Mutating a minibinder against a Streptomyces SgcJ/EcaC family oxidoreductase

The starting design is a 72-residue minibinder that rests its first and fourth helices against a helix and neighbouring strands of its target, an SgcJ/EcaC family oxidoreductase from Streptomyces.

Target sequence, possibly one domain of the protein: MNAELRPRVISPPIADPPPAEAACQDVVRSVYEAIDSGRASDAVARYTEDAVFETARGRKLVGTAAIAAAMAAREADTGRVTRHVLTGLRVTATGGAEARLVGTLSVFLLSGPSPDDPELTSALDIGLSLRDGAWRIHRHASTPLADGDAR

Starting binder: RRSRASGPRGRRRRRRARRRFLRLLGAVLYLNANGLVDRETLDGATDAESLAAILAQYPEASAEFFDIVRSI

Folding the sequences together gives this model.
Amino acid sequence: MNAELRPRVISPPIADPPPAEAACQDVVRSVYEAIDSGRASDAVARYTEDAVFETARGRKLVGTAAIAAAMAAREADTGRVTRHVLTGLRVTATGGAEARLVGTLSVFLLSGPSPDDPELTSALDIGLSLRDGAWRIHRHASTPLADGDAR
Amino acid sequence: RRSRASGPRGRRRRRRARRRFLRLLGAVLYLNANGLVDRETLDGATDAESLAAILAQYPEASAEFFDIVRSI
Repeated sequence: MNAELRPRVISPPIADPPPAEAACQDVVRSVYEAIDSGRASDAVARYTEDAVFETARGRKLVGTAAIAAAMAAREADTGRVTRHVLTGLRVTATGGAEARLVGTLSVFLLSGPSPDDPELTSALDIGLSLRDGAWRIHRHASTPLADGDAR
Repeated sequence: RRSRASGPRGRRRRRRARRRFLRLLGAVLYLNANGLVDRETLDGATDAESLAAILAQYPEASAEFFDIVRSI
């Protein structure tokens, strides 16, 4: 008998996640929807003023001015047509006005030579803060998954 | 309606120039946030050519910014 995968949860969550979790998932989803629709600059409103966007190799966009500049640059690259697919989004911790959301991000380059294969697959690790009644991202981290891009 | 520059071809040309300017500005803002370029240098760069000249001095960091943008 093969060893079964080590289950973490006996069963998946039922139909409706808690309101805070749904709101956090919607914020993250809205960021990528704005990017994929050519309106990446609209995503900036989903970040806190002191937010940090982290990439592999330890580089960071710090604060909304830097994030806005990157989103404007992404929006300006109209020849790059992407689709971001989010899977397994889960809030792994909540406390008062803070939440941590993890998941998998697959990026497809629809304008490229291999649109049916993800260009990049990453682990998402996102911190959100509730400010003035709205959840906003204060830390947005993505880490490429090793060999996860290979078929 | 449109001056000569504001017809369909003129609007597209202006949008391309604005997009290039914004891409270059974003890269220089990234350099500033990482301590490579000071605020005076940033504030003095008012057109695409001056921004491009700054970026040419930091080719690795500039490439990092555009890699970040491509990951978005």

In the binder's first helix, Arg19, Arg23, Leu29 and Tyr30 together meet target Leu61, Ala69, Ala76 and Thr78. In its fourth, Phe65 and Val69 cover an alanine-rich face of the target helix, while Glu64 and Ile68 lie against target Arg59. The binder's last residue, Ile72, sits among target Ile35, Phe53, Met71 and Arg74.

All structures and binding effects here come from computation, not measurement. Each mutant is made from, and compared with, the best design so far, called the parent sequence.

1. What do Leu29Ala and Ser71Glu do together? Result: They are predicted to improve binding, and both enter the parent sequence. Binder Ser71 only grazes target Arg80, whereas the longer glutamate lies against target Thr55 and Arg57 and hydrogen-bonds to the backbone of Ala56. Binder Ala29 gives up most of the leucine's contact with target Ala69. The glutamate's reach is a plausible benefit, but neither mutation is tested alone.

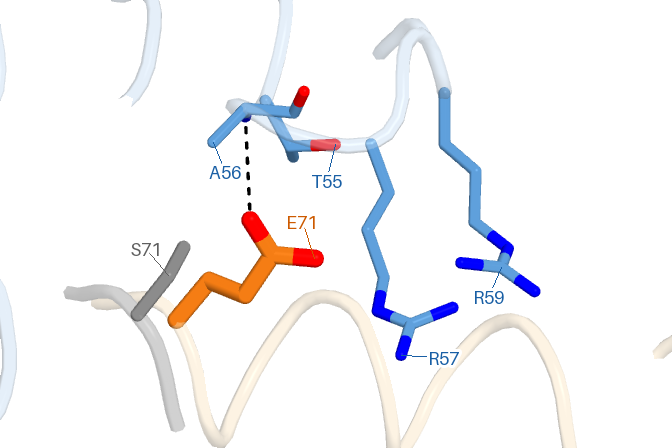
Ser71Glu beside target Thr55, Ala56, Arg57 and Arg59, with the old side chain gray, the new one orange and target residues blue. The close-ups each come from a single predicted structure, whose polar contacts are dashed; only those that persist from model to model count as bonds in the text.

2. How does the binder respond to Tyr30Trp with Val69Ile? Result: The pair is predicted to impair binding and is dropped. Binder Trp30 still meets target Leu61, and binder Ile69 still covers target Ala70, Ala73 and Arg74. Both side chains grow without finding new partners, so the extra bulk may fit less well, though the contacts show no clear cause.

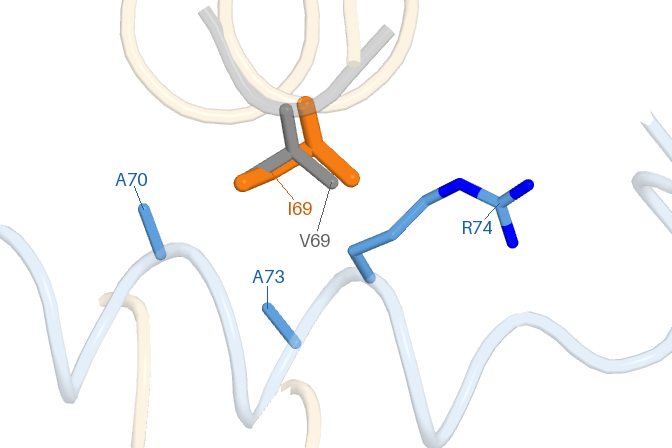
Val69Ile beside target Ala70, Ala73 and Arg74.

3. What happens with Ile72Lys? Result: This mutation is predicted to impair binding severely, so isoleucine stays. In the parent sequence it nestles among target Ile35, Phe53, Ala70, Met71 and Arg74, and its backbone hydrogen-bonds to His84. The mutant cannot be placed reliably on the target. A positive charge probably suits neither this largely nonpolar pocket nor the arginine beside it.

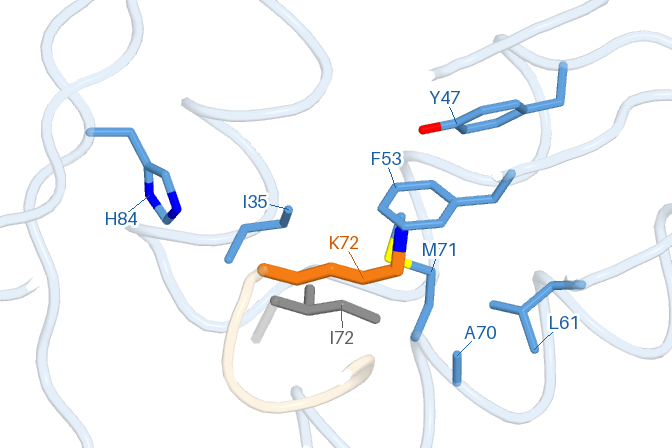
Ile72Lys with target residues including Ile35, Phe53, Met71 and His84.

4. What is the effect of Leu22Glu with Ile72Val? Result: Binding is predicted to be impaired, and neither is kept. Binder Val72 retains most of the pocket contacts but loses target Ala70, and its backbone hydrogen bond moves from target His84 to Arg74. Binder position 22 gains a negative charge while still only brushing target Ala76. This mutant cannot tell us which change carries the cost.

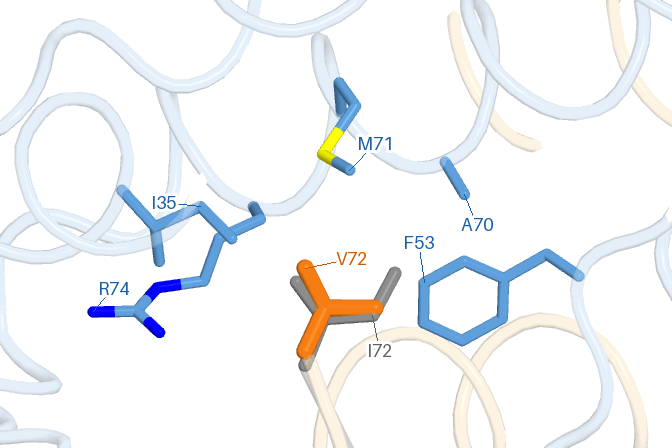
Ile72Val among target Ile35, Phe53, Ala70, Met71 and Arg74.

5. How does Tyr30Arg fare? Result: It is predicted to impair binding greatly and is set aside. The binder's tyrosine rests on Leu61 in a target strand, while the arginine mutant has no dependable modelled position. A flexible, charged chain is probably a poor substitute for a flat ring against leucine.

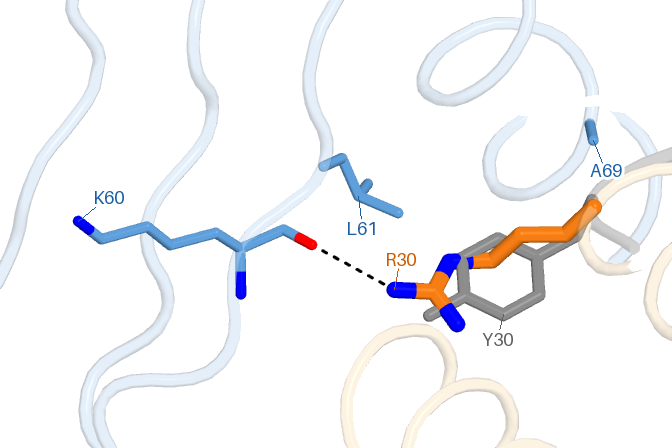
Tyr30Arg near target Lys60, Leu61 and Ala69.

6. What about Tyr30Leu at the same position? Result: Leucine too is predicted to impair binding greatly, so tyrosine remains. Binder Leu30 keeps contact with target Leu61 and adds Ala66, but binder Ala33 loses target Ala65. Nonpolar character alone seems insufficient. Taken with arginine and tryptophan, this suggests that the site suits tyrosine's particular size and shape.

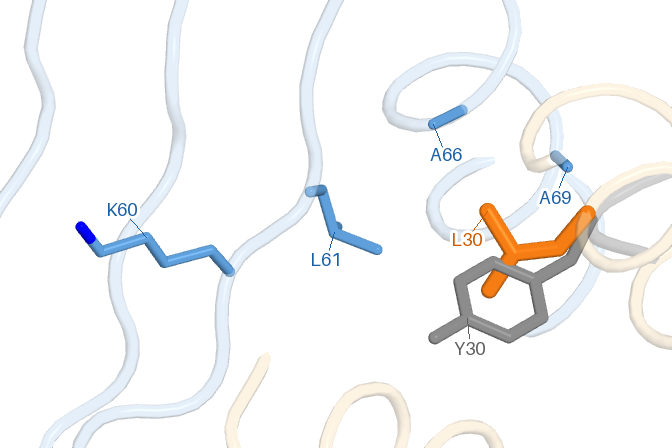
Tyr30Leu near target Lys60, Leu61, Ala66 and Ala69.

7. What does Ile72Leu do? Result: Predicted binding is about the same, and the parent sequence stands. Leucine meets the same five pocket residues, keeps the backbone hydrogen bond to target His84 and adds one to Arg74. Elsewhere, binder Arg23 gains target Ala73, while binder Ala33 loses target Ala65 and Ala66. The pocket appears to accept different branching in a nonpolar side chain of equal size.

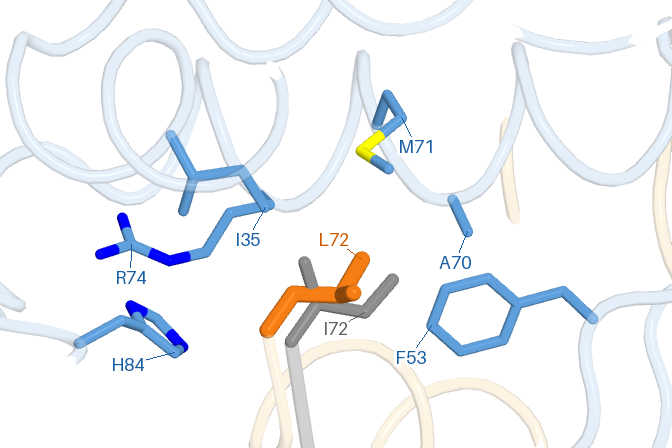
Ile72Leu among target Ile35, Phe53, Ala70, Met71, Arg74 and His84.

8. What follows from Phe65Tyr with Ile72Trp? Result: Together they are predicted to impair binding sharply and are discarded. Binder Phe65 covers target Ala69, Ala70 and Ala73, but tyrosine keeps only Ala73, hydrogen-bonding to its backbone. Binder Trp72 retains the pocket contacts, with its backbone bond switching from target His84 to Arg74. The whole binder shifts: its Tyr30 and Ala33 move onto target Ala69, and its Arg19 loses target Thr78. Either the added hydroxyl or the bulky tryptophan could drive this movement.

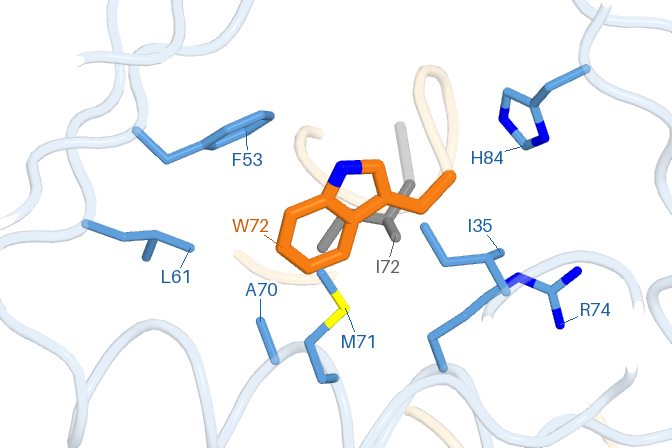
Ile72Trp with target residues including Ile35, Phe53, Met71 and Arg74.

9. How do Phe65Ile and Glu71Gln affect the design? Result: Binding is predicted to be severely impaired, and both are left behind. The mutant's placement is too uncertain for its contacts to be read. Isoleucine removes the ring that covers the target's alanines, and glutamine removes a negative charge beside target Arg57. Either loss could matter.

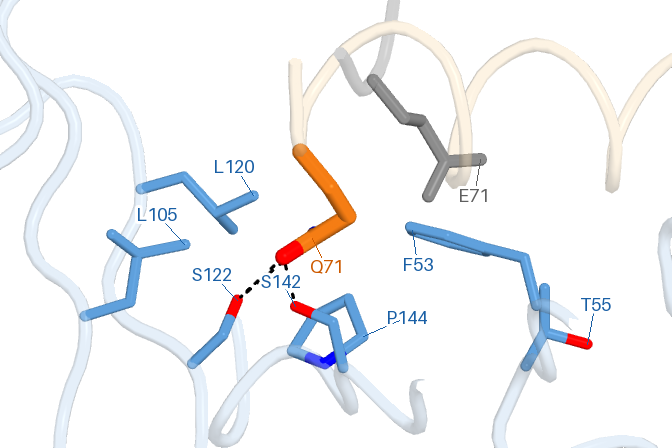
Glu71Gln with target residues including Phe53, Thr55, Leu105 and Leu120.

10. What do Arg19Asn and Asn34Glu do in the first helix? Result: They are predicted to improve binding greatly, and both join the parent sequence. Binder Asn19 preserves the arginine's hydrogen bond to target Thr78 but rests against Ala76 instead of Thr78. Binder Arg23 also gains target Ala73. A short polar side chain may suit this end of the target helix. Binder position 34 has no lasting target contact before or after, yet its new charge could act indirectly, so the credit belongs to the pair.

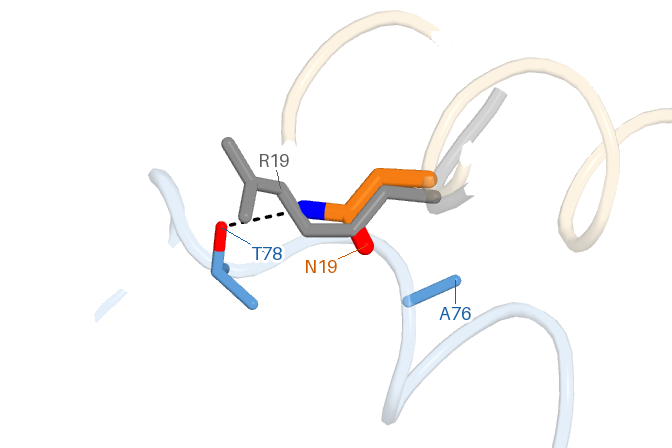
Arg19Asn beside target Ala76 and Thr78.

11. What happens with Gly26Ala? Result: This single mutation is predicted to improve binding and is carried forward. The binder's glycine hardly reaches target Ala69, whereas alanine sets a methyl group against target Ala72 and Ala73. Binder Arg23 loses its own contact with Ala73. The methyl probably fills a small gap between the helices, and alanine's greater helix preference may also help.

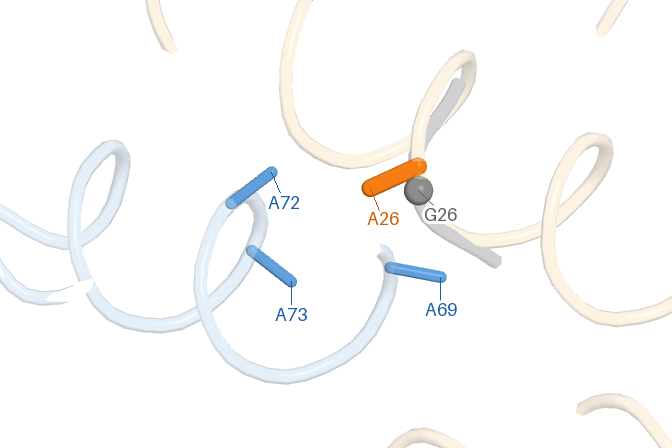
Gly26Ala facing target Ala69, Ala72 and Ala73.

12. How does Arg23Val fare? Result: It is predicted to leave binding essentially unchanged, and arginine is retained. Both binder side chains lie against target Ala76, suggesting that this contact needs neither arginine's length nor its charge.

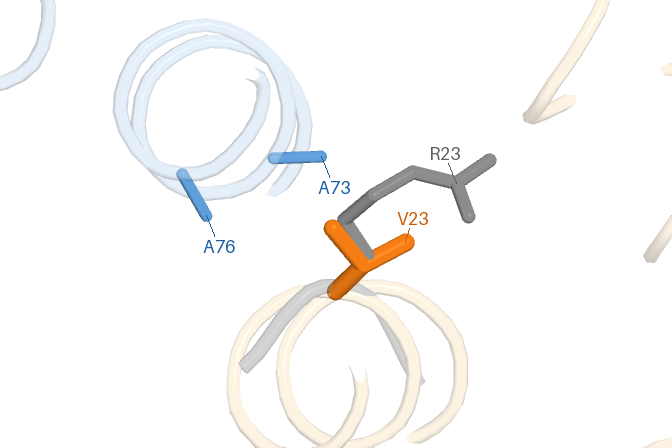
Arg23Val near target Ala73 and Ala76.

13. What is the effect of Ala26Gly with Glu64Asp? Result: The combination is predicted to impair binding and is not adopted. Binder Gly26 gives up target Ala72 and Ala73, although binder Leu22 and Arg23 gain contacts nearby. Binder Asp64 forms a salt bridge with target Arg59, but binder Asp67 loses its own, and binder Glu71 loses target Arg57. Removing the methyl probably undoes the gain of mutant 11, while the aspartate's separate effect is unknown.

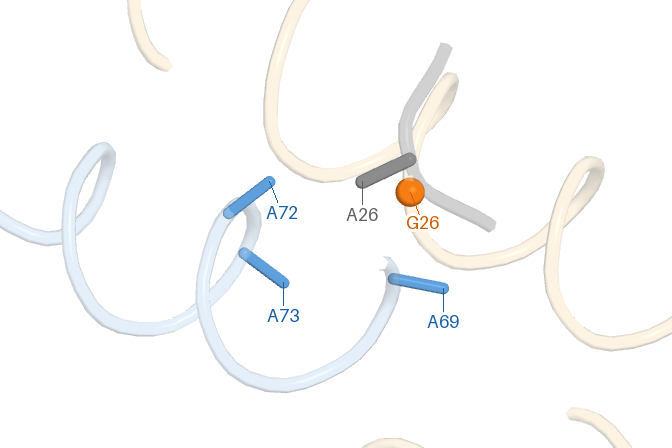
Ala26Gly facing target Ala69, Ala72 and Ala73.

14. What comes of Arg23Gly with Ala33Leu? Result: Little change in binding is predicted, so the parent sequence stays. Binder Gly23 only skims target Ala73 and Ala76, and binder Leu33 meets target Ala65 and Ala66 just as alanine does. Binder Ile72 picks up target Ala70. Both mutated positions appear tolerant, although opposing effects could be cancelling.

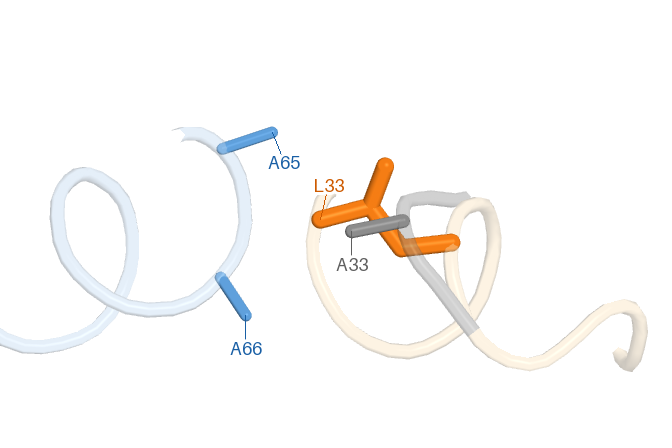
Ala33Leu beside target Ala65 and Ala66.

15. How does the binder respond to Glu64Leu with Ile68Asn? Result: These mutations are predicted to impair binding and are dropped. Binder Leu64 still lies against target Arg59 but offers no opposite charge. Binder Asn68 keeps target Thr55 and Leu61, loses Arg59 and hydrogen-bonds to Thr55, while binder Glu71 loses its hydrogen bonds to target Thr55 and Ala56. The new bond may not make up for those lost, or for the missing charge and nonpolar surface.

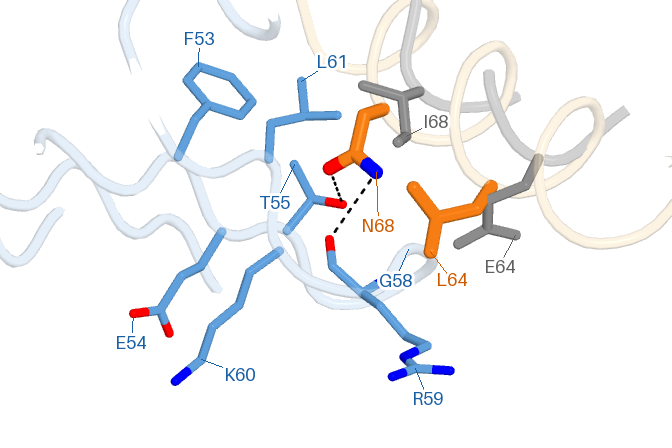
Ile68Asn and Glu64Leu with target residues including Thr55, Arg59 and Leu61.

16. What does Phe65Met do? Result: Methionine is predicted to impair binding greatly, so phenylalanine stays. The new side chain reaches target Ala69 and Ala70 but no longer Ala73. Small alanines leave a flat patch on the target helix, which a broad, rigid ring probably covers better than a flexible chain.

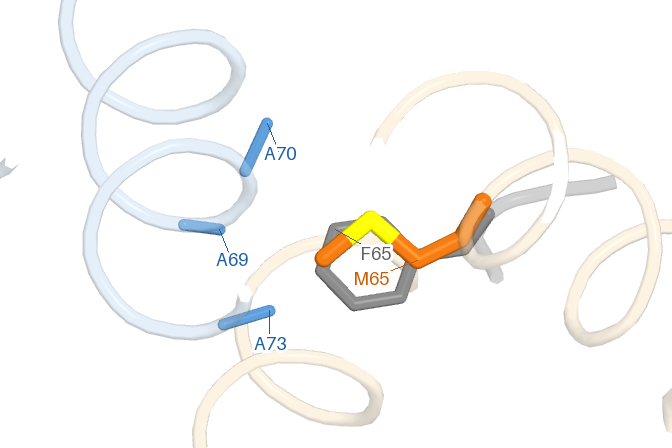
Phe65Met against target Ala69, Ala70 and Ala73.

17. What happens with Ile72Val alone? Result: Binding is predicted to stay about level, and isoleucine is kept. Valine holds target Phe53, Met71 and Arg74, loses Ile35, and trades the backbone hydrogen bond to His84 for one to Arg74. Binder Val69 gains a backbone hydrogen bond to target Arg80. This tolerance points to Leu22Glu as the cost in mutant 4, although the parent sequence has changed since then.

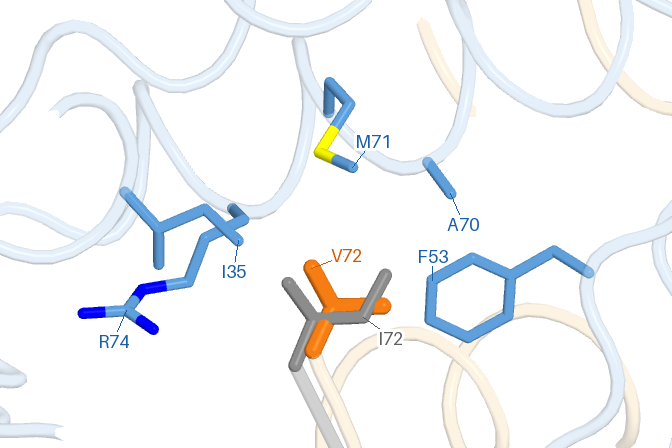
Ile72Val among target Ile35, Phe53, Ala70, Met71 and Arg74.

18. What do Glu64Gly and Ile72Asn do together? Result: They are predicted to impair binding severely, and neither is retained. Binder Gly64 scarcely reaches target Arg59, and binder Asn72 makes only glancing contact with the pocket. Binder Glu71 also loses some contact with target Thr55 and Arg57. A polar amide probably suits the pocket poorly, but glycine may contribute by loosening the fourth helix.

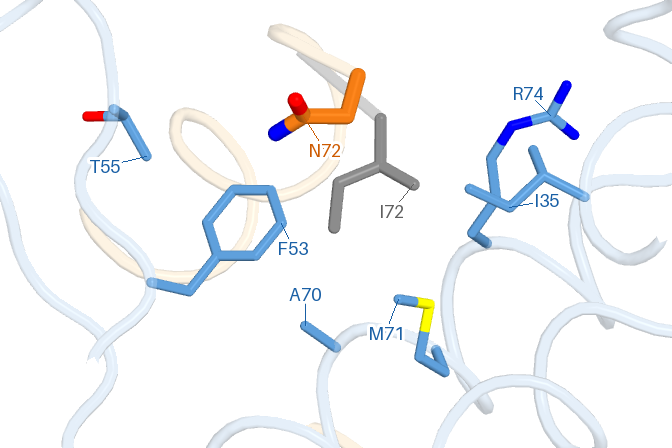
Ile72Asn with target residues including Ile35, Phe53, Met71 and Arg74.

19. What is the effect of Leu22Gln with Phe65Tyr? Result: The pair is predicted to impair binding greatly and is discarded. Binder Gln22 only brushes target Ala76 through Gly79, while binder Tyr65 loses target Ala69 and Ala70, keeping Ala73. The binder shifts, bringing its Tyr30 onto the two vacated alanines and breaking the hydrogen bond from its Asn19 to target Thr78. Mutant 8 shares both Phe65Tyr and a similar shift, suggesting that the hydroxyl fits this nonpolar patch poorly, though it is never tested alone.

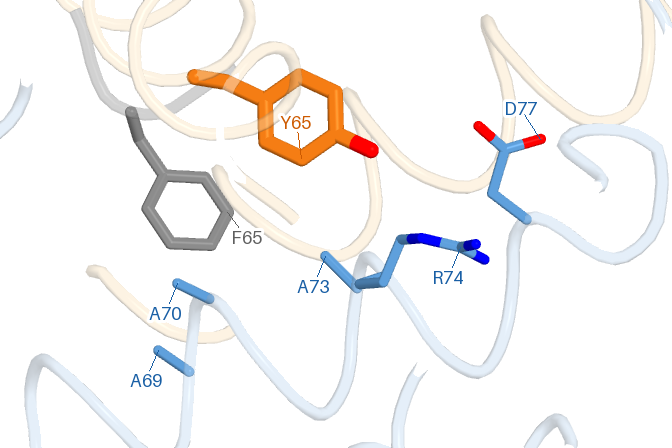
Phe65Tyr near target Ala69, Ala70, Ala73, Arg74 and Asp77.

The best design overall is mutant 11, which carries Arg19Asn, Gly26Ala, Leu29Ala, Asn34Glu and Ser71Glu. Together these are predicted to improve binding greatly over the starting design, and the interface is modelled with confidence.

Final binder: RRSRASGPRGRRRRRRARNRFLRLLAAVAYLNAEGLVDRETLDGATDAESLAAILAQYPEASAEFFDIVREI

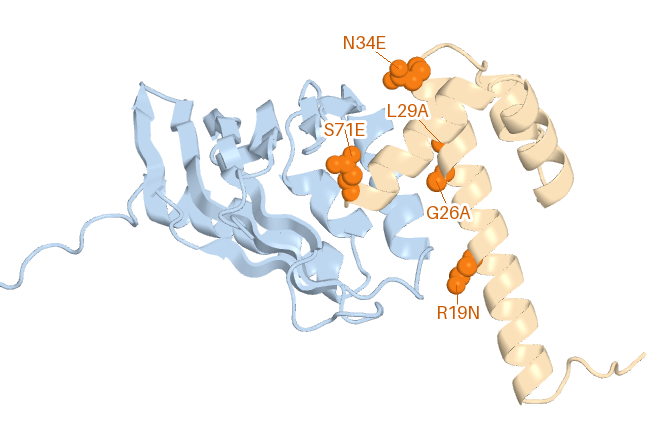
The whole final complex, with the target pale blue, the binder pale orange and side chains that differ from the start as orange spheres.

Against this target, the predictions favor an interface built on binder positions 30, 65 and 72. They prefer tyrosine at 30 against target Leu61, and phenylalanine at 65 across target Ala69, Ala70 and Ala73. At 72 they favor a branched nonpolar side chain in the pocket around target Phe53 and Met71, where isoleucine, leucine and valine perform similarly.

Around that core, the predictions favor alanine at binder position 26, facing target Ala72 and Ala73. The preferred design also places Asn19 by target Thr78 and Glu71 by target Thr55, Arg57 and Arg59, though each arrives with a second mutation. It keeps nonpolar Ile68 and Val69, along with acidic Glu64 and Asp67 beside target Arg59. Binder position 23, and perhaps 33, allows more freedom.

The changes to avoid, on these predictions, are lysine at binder position 72, arginine or leucine at 30, and methionine at 65. Paired mutations also cast doubt on tyrosine or isoleucine at 65 and on asparagine or tryptophan at 72. A new hydrogen bond or salt bridge is no guarantee of better predicted binding, especially when a neighbouring residue loses its own.